# Shaping a nanobody against HigA

The target is killer suppression protein HigA from Enterobacterales, possibly a single domain of it. The site comprises a helix, the loop that follows it, and neighbouring strands.

Target sequence: MHNANENLGEKLASKLRARLSDITVADNILALPVGSPEVCFEEGEECITITLLGDKKMGFVCGNTIQPKNQDNTIDWSQVSRIRLVFIGDVK

Starting nanobody: QLQLVESGGGLVQAGGSMRLSCAASGSISDKVGGWHRQAPGKQRELVAAIYSGSTFYDDSVKGRFTISRDNTKNTVYLQMNSLKVEDTAVYYCARRASIFDFVRYWGQGTQVTVSS

Structure prediction before any mutation:
Amino acid sequence: MHNANENLGEKLASKLRARLSDITVADNILALPVGSPEVCFEEGEECITITLLGDKKMGFVCGNTIQPKNQDNTIDWSQVSRIRLVFIGDVK
Amino acid sequence: QLQLVESGGGLVQAGGSMRLSCAASGSISDKVGGWHRQAPGKQRELVAAIYSGSTFYDDSVKGRFTISRDNTKNTVYLQMNSLKVEDTAVYYCARRASIFDFVRYWGQGTQVTVSS
């Protein structure tokens, strides 16, 4: 057994691979069966996060040229057809 | 521009085998291949998907169906073994340009009929 850092890194890589597999079969980012999709705002930009392990998350922004919007001017993530990965790590 | 053409469907007896093919024509780099099916009176459902060597199968077809990809022919296959009457459906090929692009390009569908 390697040290605890390598074991934690392996667990994170395993979760990342699993979330990518979930994205492969999903119709939109909200349709993931796990990962607790959660809207966030980073420096005024709306994003959505998917939990990997503990506080580690994948963060995405809307990749659509015209962002689909709810009535309150937030992104309607159920209508987003393309996402862009912008970070992996702790939120904020 | 991109066209997906399914072939290989038809009539088969229960317990038999059939292979579906989905050839892409035109210029596109797609990363996700998939097969869906729609039985009469039911919603279209995902049957199998393939991305970068990883596969997904609906529980109802695990162990009986195999999805595969031949990049030299730009073709995705669905090998269906031990077919059941319940597998009767129109089978649709679907492809996505990348893992982060949820838009699917659909084929026209091919009928698979399994008789008892």
């Amino acid at each position: 057994m390697h040290n605890a850092n390598e074991n934690l890194g392996e667990k994170l890589a395993s979760k990342l691979r699993a979330r990518l597999s979930d994205i492969t079969v999903a119709d939109n980012i909200l349709a993931l069966p796990v990962g607790s999709p959660e809207v966030c705002f980073e420096e005024g930009e709306e994003c959505i996060t998917i939990t990997l392990l503990g506080d580690k998350k994948m963060g995405f922004v809307c990749g659509n040229t015209i962002q689909p919007k709810n009535q309150d001017n937030t992104i309607d993530w159920s209508q987003v057809s393309r996402i862009r990965l912008v970070f992996i790590g702790d939120v904020k | 521009q991109l066209q997906l053409v399914e072939s290989g469907g038809g009539l088969v007896q229960a317990g038999g085998s059939m292979r579906l093919s989905c050839a892409a024509s035109g210029s596109i780099s797609d990363k996700v291949g998939g097969w869906h099916r729609q039985a009469p009176g039911k919603q279209r459902e995902l049957v199998a998907a393939i991305y970068s060597g990883s596969t997904f199968y609906d529980d109802s077809v695990k162990g009986r169906f195999t999805i595969s990809r031949d990049n030299t022919k730009n073709t995705v296959y669905l090998q269906m073994n031990s077919l059941k009457v319940e597998d009767t459906a129109v089978y649709y090929c679907a492809r996505r340009a990348s893992i982060f692009d949820f838009v699917r390009y659909w084929g026209q569908g091919t009928q698979v009929t399994v008789s008892s």

Numbering runs sequentially along each chain, without an antibody scheme, and mutations are always in the nanobody. Every structure and change in binding here is computed, and none has been confirmed by measurement.

Initially, nanobody V32 and Y51 rest on T24 of the target helix, with nanobody L46 and F56 on the adjacent V25. CDR3 reaches from that helix across the loop to the strands.

## CDR3 and the helix face

The D101Q/F102T variant is predicted to bind the target far worse than the start. D101 only grazes HigA, but the F102 ring nestles among target I23, A26, D27, N28, I29 and I83, while its backbone hydrogen-bonds to target S81. The variant cannot be placed reliably. I suspect the lost ring, though the two mutations cannot be separated.

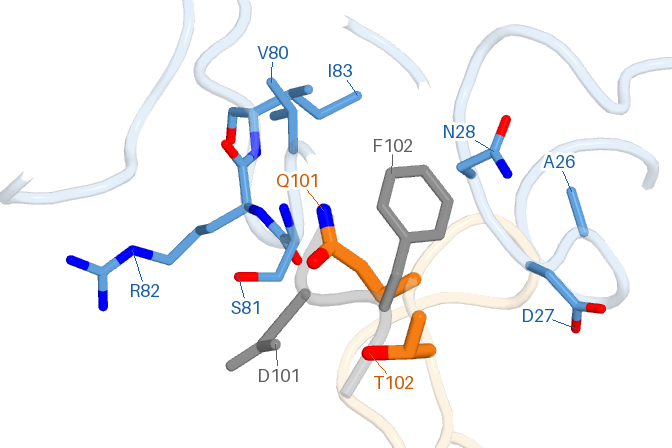
D101Q and F102T overlaid on the earlier pose near target N28, S81 and I83, with old side chains gray, new ones orange and target residues blue. Only one of the repeated predictions is pictured each time, with dashes for its possible hydrogen bonds; the description keeps to bonds found in a majority of the models.

Put simply, F56Q with I99V makes the modelled binder stick more tightly. In CDR2, Q56 keeps the phenylalanine's contact with target V25 and adds hydrogen bonds to target S21 and D22. V99 touches target L20, I23 and T24 as isoleucine did, although nanobody F100 loses target I23. An amide plausibly suits this polar side of the helix. Both mutations carry forward.

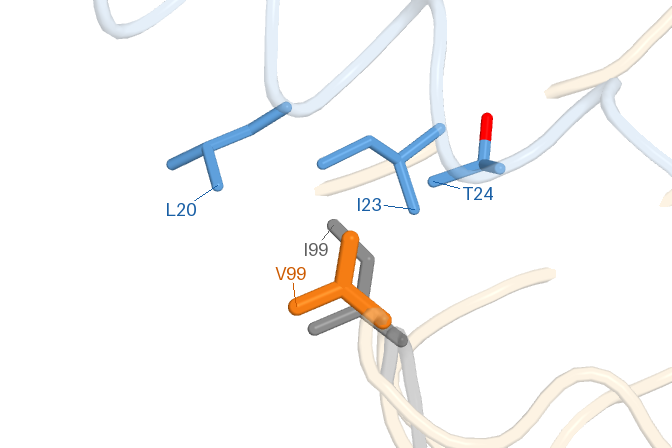
I99V beside target L20, I23 and T24.

Following F100P and V103I, predicted binding is reduced relative to the best design so far. F100 fills a hydrophobic patch of target L20, F60, I83 and L85, pairing its backbone with I83. Proline gives up that packing and bonds to the target L85 backbone in a different pose. I103 now meets target R82, apparently too little compensation.

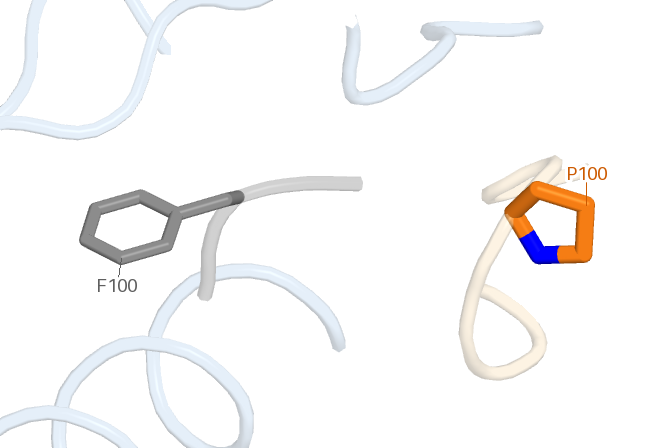
F100P, with the old binder overlaid on the new pose.

When it comes to F102N with R104W, computed binding gets far worse, and no dependable pose emerges. Asparagine cannot reproduce the F102 ring's packing. R104 forms a salt bridge with target D27 and a hydrogen bond to the target V25 backbone, so losing its charge probably costs something too.

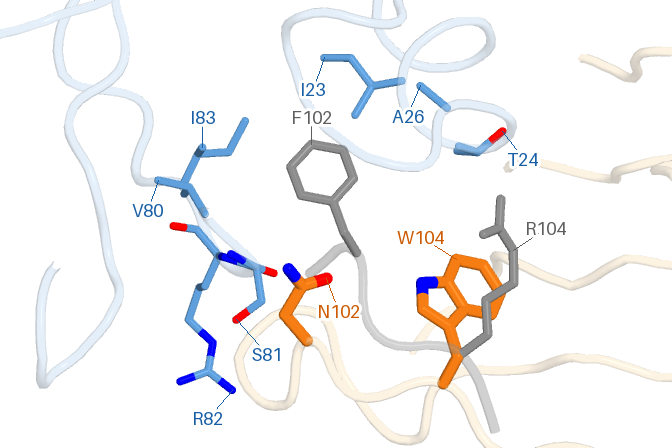
F102N and R104W overlaid on the earlier pose near target I23, A26 and I83.

The Y51L/V99I variant is expected to bind worse. L51 still touches target L20 and T24, as tyrosine did, while I99 keeps those same partners but loses target I23. Such similar contacts explain little, though leucine may cover the helix less well than a flat ring.

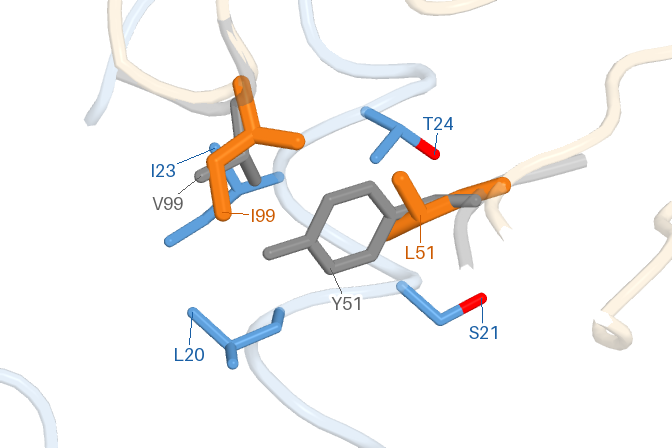
Y51L and V99I against target L20, S21, I23 and T24.

A97R with V103T makes the binder stick more tightly in the prediction. Position 97 has no consistent target contact before or after, and position 103 merely brushes target S81 either way, so the contacts do not explain the gain. Both mutations join the best design so far.

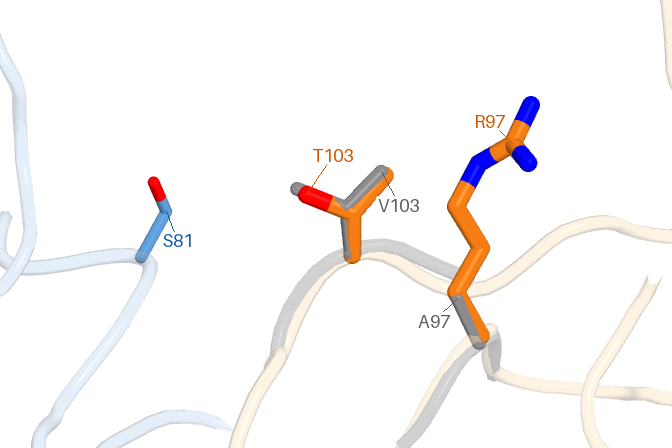
A97R and V103T, shown with target S81.

## The loop pocket and its surroundings

Following F102L and R104T, predicted binding is greatly reduced, with no trustworthy pose. Leucine is hydrophobic but lacks the broad ring that lies between target I23 and I83, and threonine cannot form the salt bridge to target D27. Either loss could be responsible.

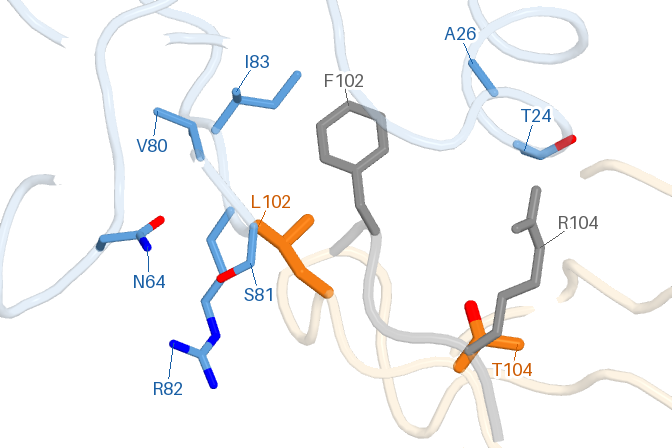
F102L and R104T overlaid on the earlier pose near target A26, S81 and I83.

With A49L and F102Y, modelled binding gets far worse, and the placement is again uncertain. Tyrosine keeps the ring but adds a hydroxyl that the pocket may not accommodate. Meanwhile A49 sits just within reach of target V25, where leucine could crowd the interface.

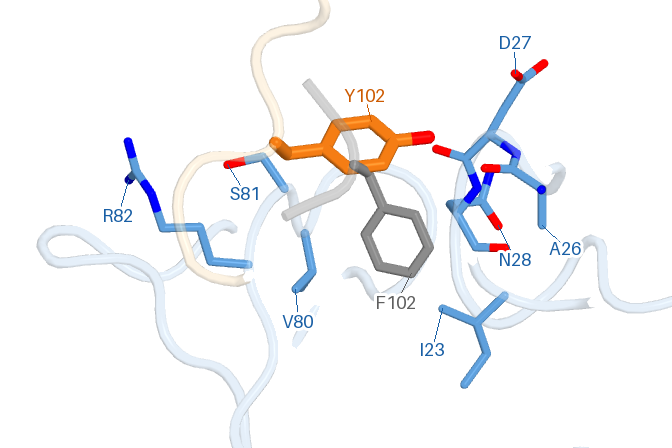
F102Y overlaid on the earlier pose among target I23, A26, D27, N28 and S81.

The A49F/S54H variant is predicted to bind far worse and has no convincing pose. Both original residues make only glancing contact, A49 with target V25 and S54 with target R17 and S21. Since both enlargements of A49 accompany large losses, I infer that there is little room there, though neither was tested alone.

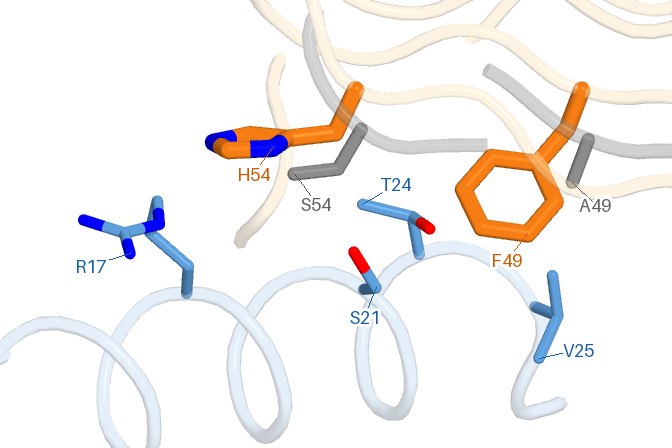
A49F and S54H near target R17, S21, T24 and V25.

Put simply, R96Y with T103H makes the modelled binder stick far less tightly, leaving its pose unresolved. R96 lies against target T24 and hydrogen-bonds to the backbone of target I23, T24 and A26. Arginine suits the exposed carbonyls at a helix end, and one tyrosine hydroxyl cannot serve them all. T103 hardly meets target S81, making it the less likely cause.

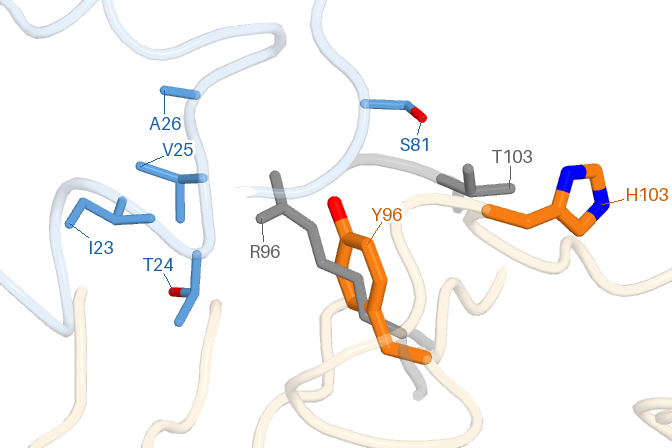
R96Y and T103H overlaid on the earlier pose near target I23, T24, A26 and S81.

Following Y51G and D101R, computed binding is sharply reduced. Glycine removes the ring covering target L20 and T24, leaving only faint contact with T24. D101 lies against target R82, and arginine there brings two positive charges together. Lost packing and repulsion probably both contribute.

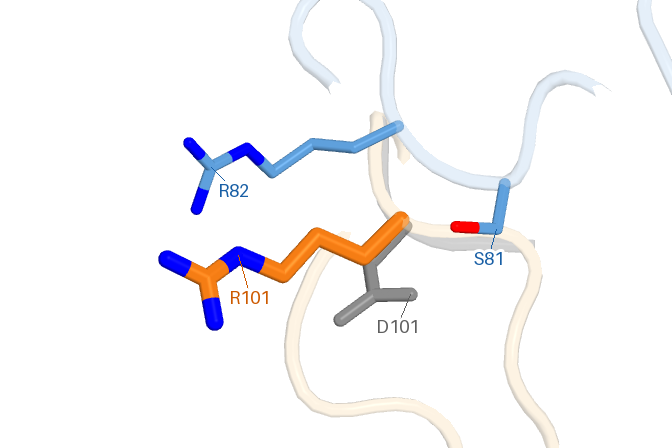
D101R beside target S81 and R82.

As for Q56N with F102I, predicted binding gets far worse, and no reliable pose remains. Asparagine is a methylene shorter than glutamine and may miss the hydrogen bonds to target S21. Branched isoleucine probably fits the F102 pocket poorly, which suggests that shape matters there as well as hydrophobicity.

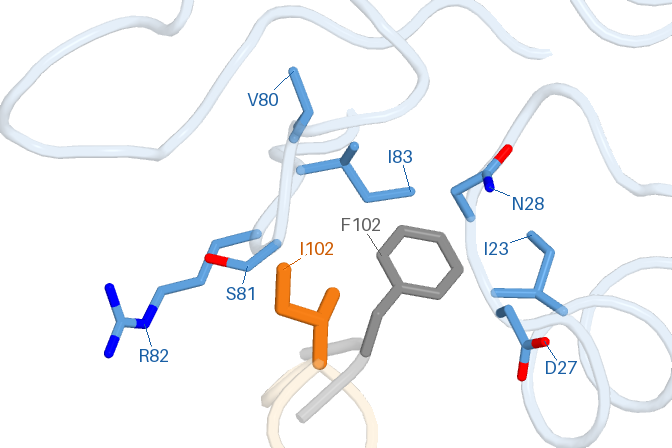
F102I overlaid on the earlier pose among target I23, D27, N28, S81 and I83.

## Along the helix

The Q56Y/R104Y variant is expected to bind far worse. Y56 retains contact with target V25 but loses the hydrogen bonds to target S21. Y104 bonds to the target T24 backbone in place of V25 and gives up the salt bridge to target D27. The rings seem poor substitutes for these specific polar interactions.

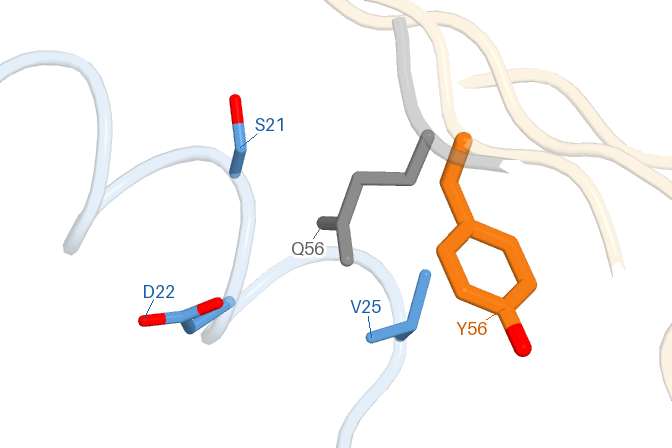
Q56Y beside target S21, D22 and V25.

G53D with S54E makes the binder stick more tightly in the model. Where serine only skimmed target R17 and S21, E54 lies against both and forms a salt bridge with R17. D53, like the glycine, makes no consistent contact. The new charge pair is the likeliest explanation, although it is not tested alone. Both mutations carry forward.

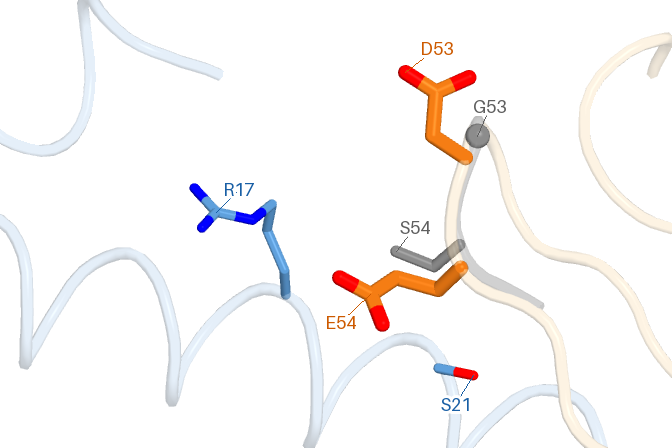
G53D and S54E near target R17 and S21.

Following Y51W and R104L, predicted binding is reduced. Tryptophan keeps the tyrosine's contacts with target L20, S21 and T24 and adds R17, while nanobody Q56 gains a hydrogen bond to target D22. L104, however, has no lasting hold on the target. Losing the arginine's bonds to target D27 and V25 may outweigh the additions.

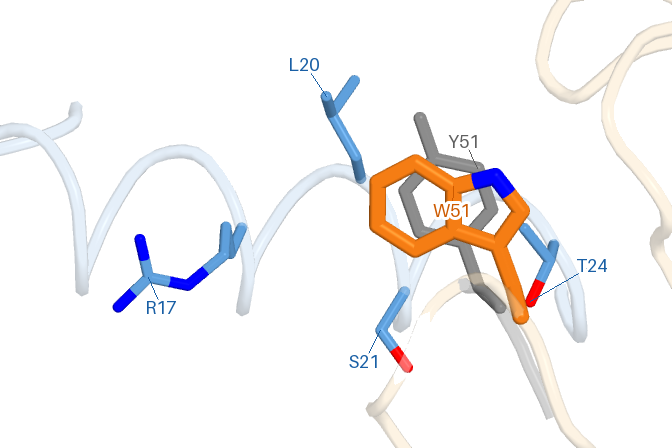
Y51W against target R17, L20, S21 and T24.

When it comes to V99Q with T103S, computed binding gets worse. Valine sits against target L20 and T24, whereas glutamine only grazes the helix, and nanobody F102 also loses contact with target A26. Position 103 remains marginal to target S81, so I suspect that position 99 prefers a nonpolar side chain.

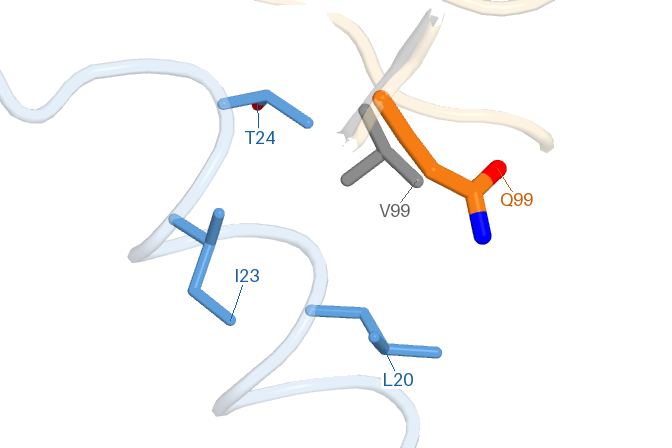
V99Q beside target L20, I23 and T24.

## The whole interface

The best design overall carries G53D, S54E, F56Q, A97R, I99V and V103T. It is predicted to bind far better than the start, with a confidently modelled interface.

Final sequence: QLQLVESGGGLVQAGGSMRLSCAASGSISDKVGGWHRQAPGKQRELVAAIYSDETQYDDSVKGRFTISRDNTKNTVYLQMNSLKVEDTAVYYCARRRSVFDFTRYWGQGTQVTVSS

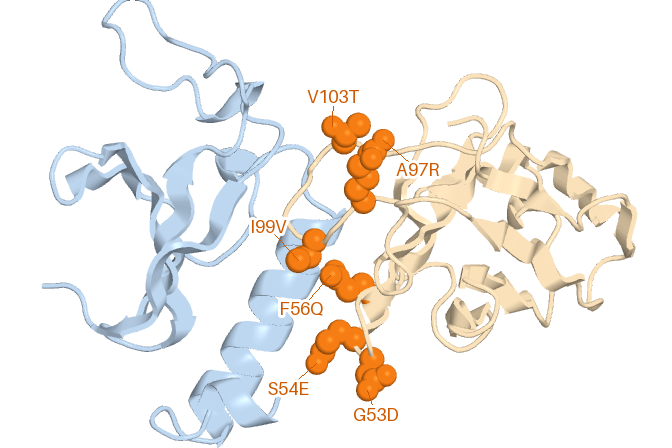
The final complex, with HigA pale blue, the nanobody pale orange and side chains that differ from the start as orange spheres.

The predictions favor a CDR3 with two phenylalanines: F100 on the hydrophobic patch around target I83 and L85, and F102 in the pocket beside the loop, both pairing their backbones with the target. Two arginines flank them, R96 engaging the backbone at the helix end and R104 pairing with target D27. Along the helix, they favor tyrosine at nanobody position 51, a compact hydrophobe at 99, glutamine at 56 for target S21, and glutamate at 54 for target R17. Nanobody D53, R97 and T103 accompany predicted gains without clear interface roles.

The predictions argue against replacing the nanobody's F100, F102, R96 or R104, enlarging its A49, shrinking its Y51, making position 99 polar, or placing a positive charge at 101 beside target R82. Because every design changes two residues, each of these single-position preferences remains an inference.